# A nanobody against an OmpR/PhoB-type domain protein

An arginine stood out on the helical surface of the target, an OmpR/PhoB-type domain-containing protein from Streptomycetaceae. In the starting complex it met both an aspartate and leucines from the nanobody. All structures and changes in binding described here were predicted by a computational model, not measured.

Target: MRFKLLGQLQVHDGDRILTPRAHKLRVLLATLLVNHRQVLSIESLIDELWPQGPPRTALQALRVYISQLRKMLHESSANGRICLIGEPPGYCLSIDEGMLDVVEFDRHHELATTALEAHDEEAALRHFAAAANLWRSAPLAGLREGMLLQSAASRLEESWMAVEEGRITLEVRLGRRRGEAIARLRELIARNPYNERLHGLLMIALFLSGRSGEALQVYRTMRRRLVDELGIEPGDELRLVHQIVLDSDRAALEHAGMWTA

Starting nanobody: EVQLVESGGGLVQPGGSLRLSCTTSTSIDLIYLMGWYRQAPGKQRELVASITSSGSTNYADSMKGRFTISRDNARNTVFLEMNNLTTEDTAVYYCNAIDLLNIFSREDYWGQGTQVTVSS

Backbone model:
Amino acid sequence: MRFKLLGQLQVHDGDRILTPRAHKLRVLLATLLVNHRQVLSIESLIDELWPQGPPRTALQALRVYISQLRKMLHESSANGRICLIGEPPGYCLSIDEGMLDVVEFDRHHELATTALEAHDEEAALRHFAAAANLWRSAPLAGLREGMLLQSAASRLEESWMAVEEGRITLEVRLGRRRGEAIARLRELIARNPYNERLHGLLMIALFLSGRSGEALQVYRTMRRRLVDELGIEPGDELRLVHQIVLDSDRAALEHAGMWTA
Amino acid sequence: EVQLVESGGGLVQPGGSLRLSCTTSTSIDLIYLMGWYRQAPGKQRELVASITSSGSTNYADSMKGRFTISRDNARNTVFLEMNNLTTEDTAVYYCNAIDLLNIFSREDYWGQGTQVTVSS
Repeated sequence: MRFKLLGQLQVHDGDRILTPRAHKLRVLLATLLVNHRQVLSIESLIDELWPQGPPRTALQALRVYISQLRKMLHESSANGRICLIGEPPGYCLSIDEGMLDVVEFDRHHELATTALEAHDEEAALRHFAAAANLWRSAPLAGLREGMLLQSAASRLEESWMAVEEGRITLEVRLGRRRGEAIARLRELIARNPYNERLHGLLMIALFLSGRSGEALQVYRTMRRRLVDELGIEPGDELRLVHQIVLDSDRAALEHAGMWTA
Repeated sequence: EVQLVESGGGLVQPGGSLRLSCTTSTSIDLIYLMGWYRQAPGKQRELVASITSSGSTNYADSMKGRFTISRDNARNTVFLEMNNLTTEDTAVYYCNAIDLLNIFSREDYWGQGTQVTVSS
């Protein structure tokens, strides 16, 4: 039995597709999964299922949805390892850690960080890449109407950005797959148009690949967007990257010792 | 992550010479700027010399003409040749590196330091 939340919700038992078709069932299952092994109160579950206000029959509907999820979970080959328990003040879904892609993602991210602390950049890159490859698309897609899943999705997206930045940084540093790192950076900045760190990484990757003209264009486009849309100039770090691309020796000499004070 | 290892410090008489070495754990192609700093007891750490990836150098005014910084990219090593040493040069000397990929973290890499003592 596999549960996937790093994208649209998917539930698979071997080759069988068990993903609930009803929207409310998908929301309920995802909410229980992101909080696996935690008791969620009936009130929290009702607020998540009906963020615009619950119907008078909300409690009865919730009980029906729980019954339907229990039936689906009991049809799986993993029956003894998955429990949906009524436990005051609500419900708790218990699963094995290897069943949820979010748990596997977090494990690889932690292993990558541990590898960096041990100065093992090869292992760190493998774990960052493994974590990033679990990401199919935006997590909990189509399910984020309530506060619990909105909060979970925001947390996962922050973690994924850290994972992708780690992967890209190591690919550039180790001289591996720079063309693919550049392509991923272009996709990331399309979705994060004000993120100066991502634009800086793209400029550096282009510069190290002998593509300085493209790096300068990245800076001009970013600066124009910041000025026109936010009324601000780029920060000191992005401006330093720009100067390095224009004249690496002069920029380095002007900034010698600037970080030691 | 870049690790820096200094060597070549020690005790020398006034007027003497020393050669300090700093070796990096990774290719220095990504090291934008490397330098030597020193810290005497009770004083702030100060720049001694720096060198860019292309070999351009910068020296603190008081070291100009006595100290030479150079770089061996094949060995991932930066050297500081120190000549005509005086007791004022007694300090712990630190290697520093600025990685192009760390500009946004504003974190430098630092060695453990090597002691230089100039005394009669």

Numbering runs sequentially along each chain, without an antibody scheme. Every mutation was in the nanobody, and each design was built on and compared with the best so far, called the reference.

## Y32->L + R106->P

Y32->L + R106->P scored far below the reference, with no reliable pose. Y32 in CDR1 had rested against target I244 and A252, while R106 in CDR3 had formed salt bridges with target D236 and E237. Lost aromatic surface, lost charge or proline's backbone constraint could have been responsible.

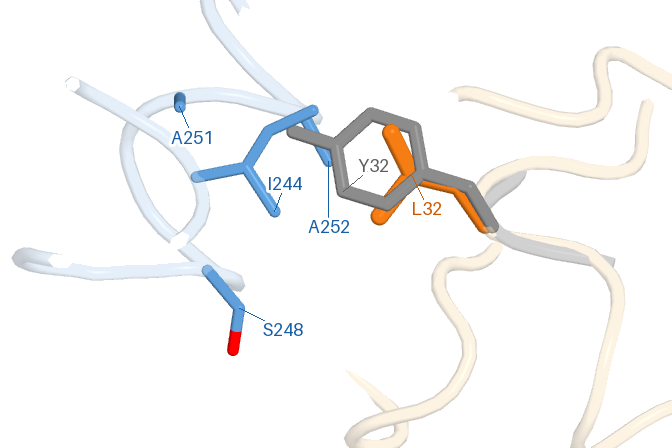
Y32->L overlaid on the earlier pose near target I244 and A252, with the old side chain gray, the new one orange and target residues blue. These views use one predicted model apiece and draw its polar contacts as dashes; a bond that most other predictions lack is treated as absent in the text.

## S56->K + D99->R + S105->D

This design, S56->K + D99->R + S105->D, also scored far below the reference. Its placement was uncertain. S56 in CDR2 had hydrogen-bonded to target D249, and S105 in CDR3 had grazed target R197. D99 had paired with target R173, so reversing its charge plausibly introduced repulsion.

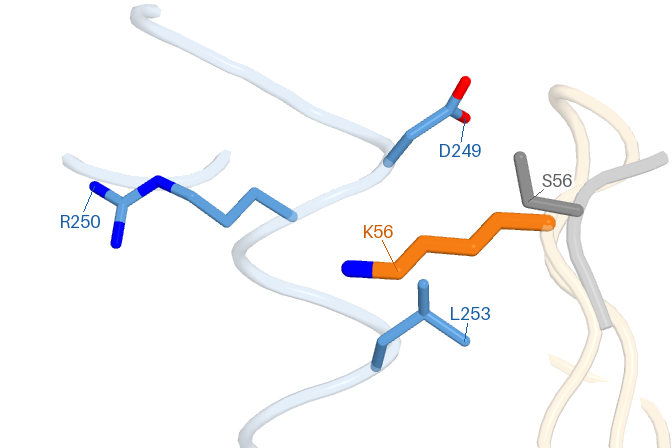
S56->K overlaid on the earlier pose near target D249, R250 and L253.

## D99->Y + F104->D

With D99->Y + F104->D, the score was far below the reference and no dependable complex emerged. Tyrosine could not replace the salt bridge to target R173. The ring of F104 in CDR3 had lain against target E196, R197, G200, E237 and L238, where aspartate would offer less surface and face two acids.

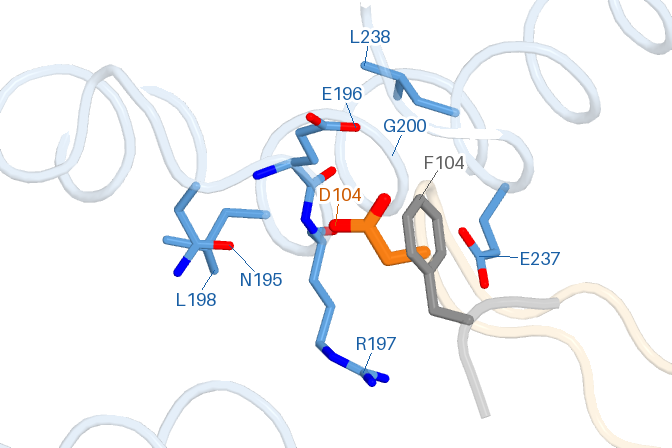
F104->D overlaid on the earlier pose among target E196, R197, G200 and E237.

## L30->A + S54->R + Y109->D

L30->A + S54->R + Y109->D scored far below the reference, without a settled pose. L30 in CDR1 had touched target R173 and L208, which alanine might not reach. S54 in CDR2 had hydrogen-bonded to target D249, and Y109 in CDR3 had only brushed R173. Their separate effects remained unknown.

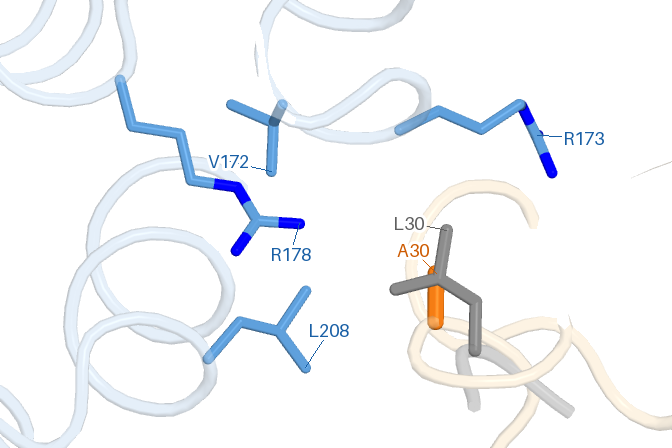
L30->A near target R173 and L208.

## I103->L + F104->A + R106->L

The CDR3 combination I103->L + F104->A + R106->L scored far below the reference. The model could not place it reliably. I103 had contacted target E237, L240 and V241, and leucine kept its greasy character. Removing the F104 ring and the R106 charge were more drastic changes.

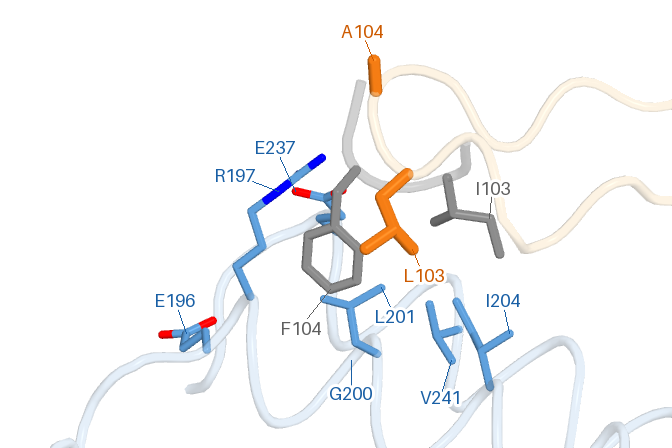
I103->L + F104->A near target G200, I204, E237 and V241.

## L101->S + I103->L + R106->K

L101->S + I103->L + R106->K likewise scored far below the reference, its pose unresolved. Two mutations were conservative, but small, polar serine replaced a leucine that had covered target T169, V172 and R173. That made L101 the likeliest suspect, though it was not isolated.

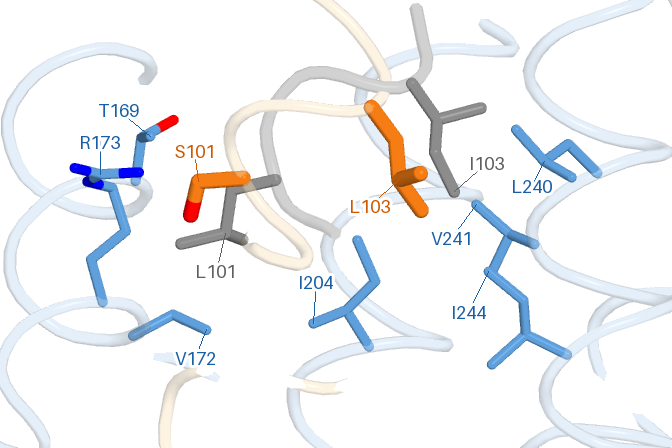
L101->S + I103->L near target T169, V172, L240 and V241.

## L100->W + F104->L + S105->K

For L100->W + F104->L + S105->K, the score fell below the reference. W100 kept leucine's contacts with target F207, L208 and I244 but lost I204. L104 shifted toward target L201, I204 and V241, giving up the backbone hydrogen bond to R197, which K105 merely skimmed. Despite some new contacts nearby, the rearranged packing apparently fitted less well.

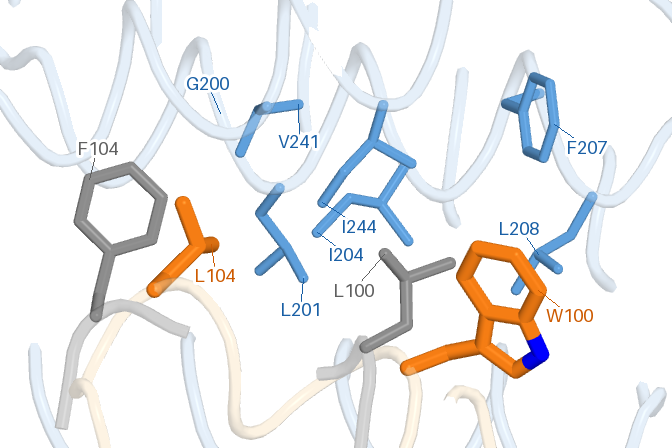
L100->W + F104->L among target G200, I204, F207 and L208.

## N58->S + F104->W

N58->S + F104->W scored about level with the reference and was not kept. Position 58 in CDR2 stayed at the fringe of target L253. W104 retained target R197, G200, E237 and L238 and added V241, while losing E196 and the backbone hydrogen bond. A larger aromatic seemed to be tolerated.

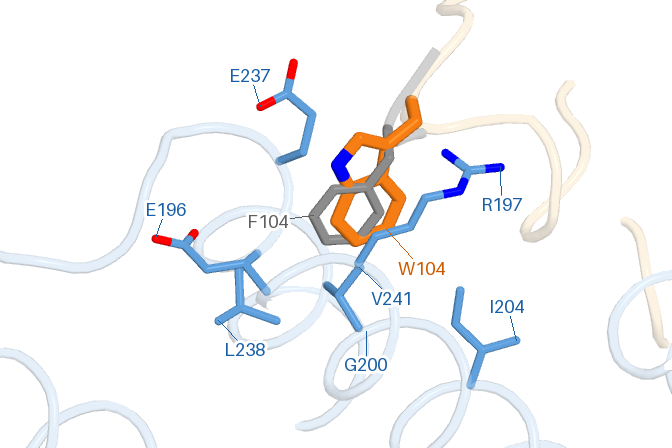
F104->W among target R197, G200, L238 and V241.

## L33->P + I98->V + R106->K

The score for L33->P + I98->V + R106->K was roughly unchanged, so the reference stood. Position 33 in CDR1 moved from target A256 to A252, and V98 in CDR3 lost target W259. K106 kept the salt bridge to target E237 but not D236. Its tolerance here suggested that lysine alone had not caused the earlier drop.

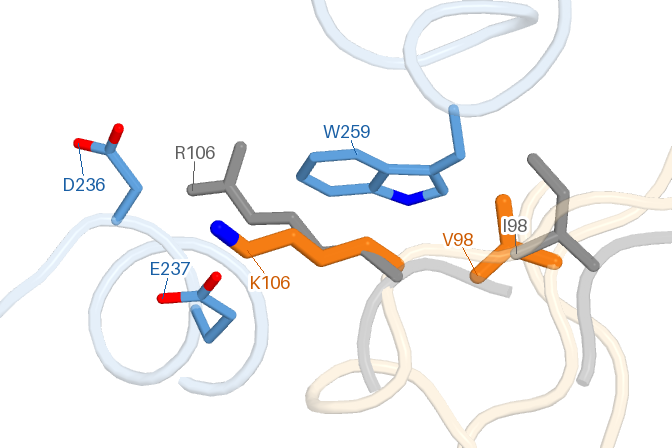
I98->V + R106->K near target D236, E237 and W259.

## L101->P + F104->S + R106->L

L101->P + F104->S + R106->L scored far below the reference and yielded no trustworthy pose. It altered the leucine against target V172, the ring over G200 and the charge facing E237 together. Every small replacement for F104 had now accompanied a large drop, always alongside other mutations.

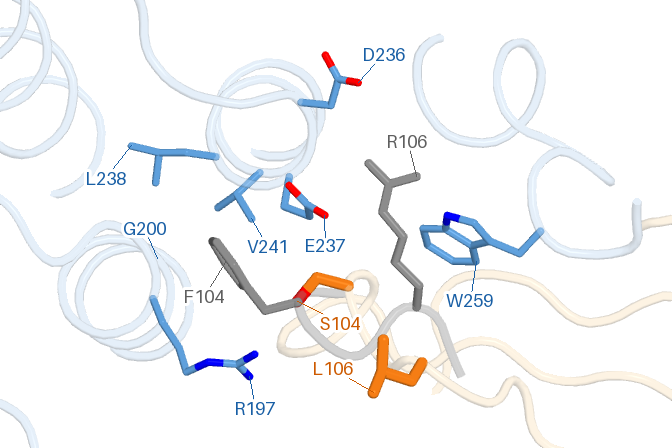
F104->S + R106->L overlaid on the earlier pose near target R197, G200 and E237.

## S54->K + D99->W

The pair S54->K + D99->W scored far below the reference, again with uncertain placement. Lysine could in principle pair with target D249, the former partner of S54, but tryptophan offered target R173 no negative charge. Arginine, tyrosine and tryptophan at 99 all pointed to a need for the acid.

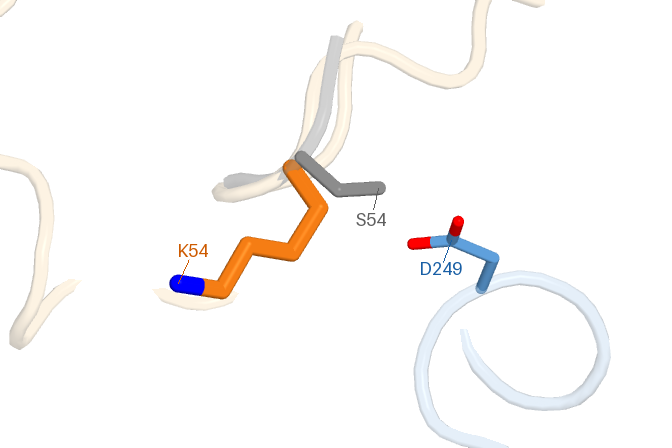
S54->K overlaid on the earlier pose beside target D249.

## D29->E + N58->D

D29->E + N58->D scored above the reference and replaced it. D29 in CDR1 had made no lasting contact, whereas glutamate, one carbon longer, formed a salt bridge with target R178. D58 lost a marginal contact with target L253, leaving the new bridge as the likelier explanation.

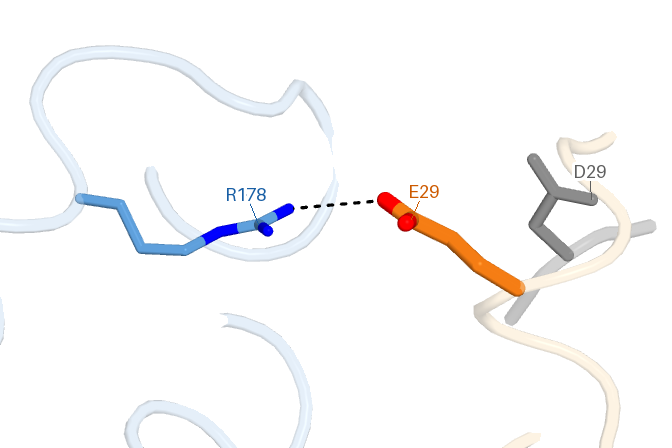
D29->E beside target R178.

## L100->D + S105->A

Built on that design, L100->D + S105->A scored far below the reference. No convincing pose remained. S105 had hardly met target R197, but L100 had occupied the hydrophobic patch around target I204, F207 and I244. Burying a carboxylate there was probably costly.

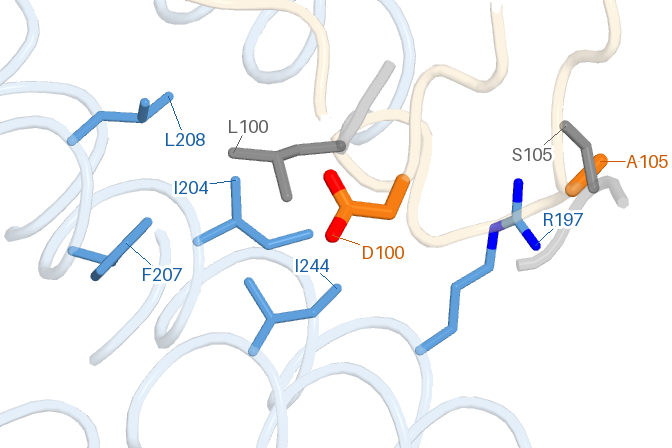
L100->D + S105->A overlaid on the earlier pose near target R197, I204, F207 and I244.

## I28->L + I98->K

I28->L + I98->K scored far above the reference, and both mutations were carried forward. Position 28 in CDR1 had no persistent target contact before or after. K98 lost isoleucine's contact with target W259 and gained no steady partner. The contacts did not explain this result.

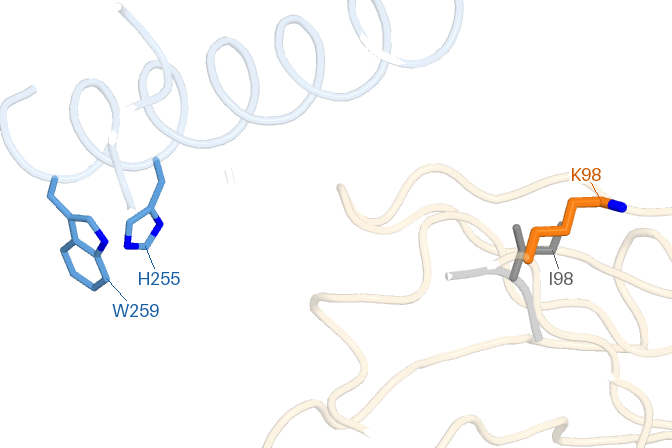
I98->K near target H255 and W259.

## L30->F + I103->F

With L30->F + I103->F, the design scored below the reference. F30 still met target R173 and L208, while F103 kept target E237 and V241 but lost L240. Neighbouring F104 lost target L238, and nanobody E1 lost its backbone hydrogen bond to target E121. The extra bulk may have disturbed the fit.

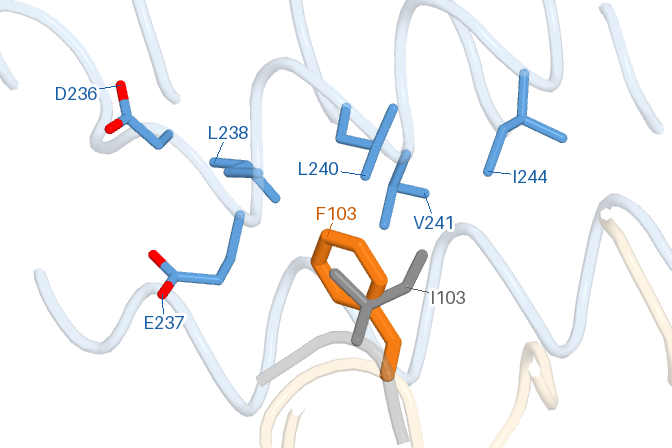
I103->F near target E237, L240 and V241.

## N102->K + S105->D + R106->G

N102->K + S105->D + R106->G scored above the reference and was adopted. Position 102 in CDR3 remained marginal to target R173. G106 gave up the salt bridge to target E237, but D105 formed one with target R197, and F104 regained its backbone hydrogen bond to that arginine. These gains plausibly outweighed the loss. S105->D had earlier scored poorly in company with D99->R.

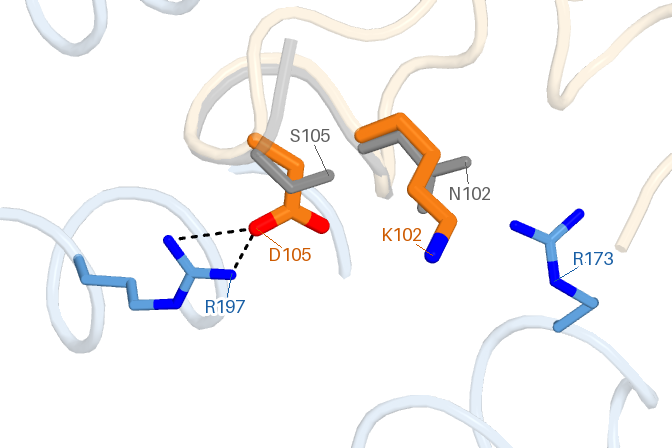
N102->K + S105->D near target R173 and R197.

## E29->V + L100->P

E29->V + L100->P scored far below the reference. Valine lost the salt bridge to target R178 and the contact with L208. Proline held only target I204, losing F207 and I244, and L30 parted from target R173. Both mutations removed contacts, so the drop could not be assigned to either.

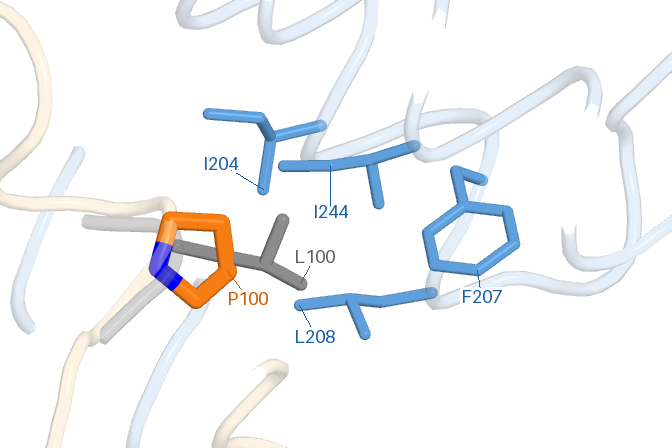
L100->P near target I204, F207 and I244.

## The best design and what the target favors

The best design combined I28->L + D29->E + N58->D + I98->K + N102->K + S105->D + R106->G. It scored far above the start, with a confidently predicted interface.

Final nanobody: EVQLVESGGGLVQPGGSLRLSCTTSTSLELIYLMGWYRQAPGKQRELVASITSSGSTDYADSMKGRFTISRDNARNTVFLEMNNLTTEDTAVYYCNAKDLLKIFDGEDYWGQGTQVTVSS

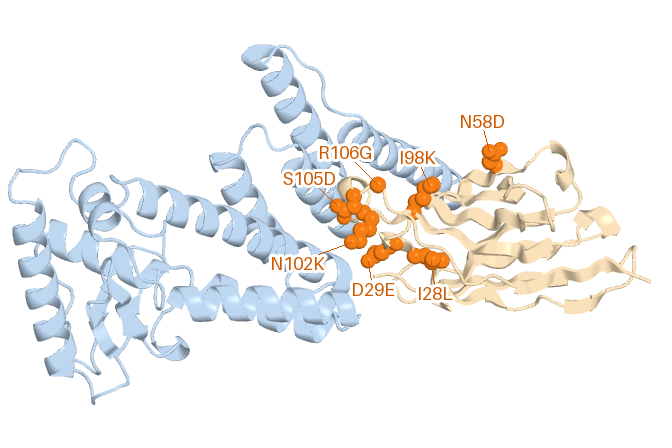
The final complex, with the target pale blue, the nanobody pale orange and side chains that differ from the start as orange spheres.

The predictions favored a hydrophobic CDR3 core: L100 against target I204, F207 and I244, L101 against T169 and V172, I103 against L240 and V241, and an aromatic at 104 over G200 and L238. In CDR1, L30 and Y32 extended this packing to target L208 and I244.

Around that core, they favored acids facing three target arginines: nanobody E29 for R178, D99 for R173 and D105 for R197. The starting contacts with target D249 and W259 were absent from the final interface, and the charge at 106 appeared dispensable. L28 and K98 were worth keeping together, for reasons the contacts left open.

The predictions argued against removing the acid at 99, putting small, charged or proline residues in the core, and enlarging 100 or the pair 30 and 103. Because mutations always came in groups, each of these preferences remained an inference.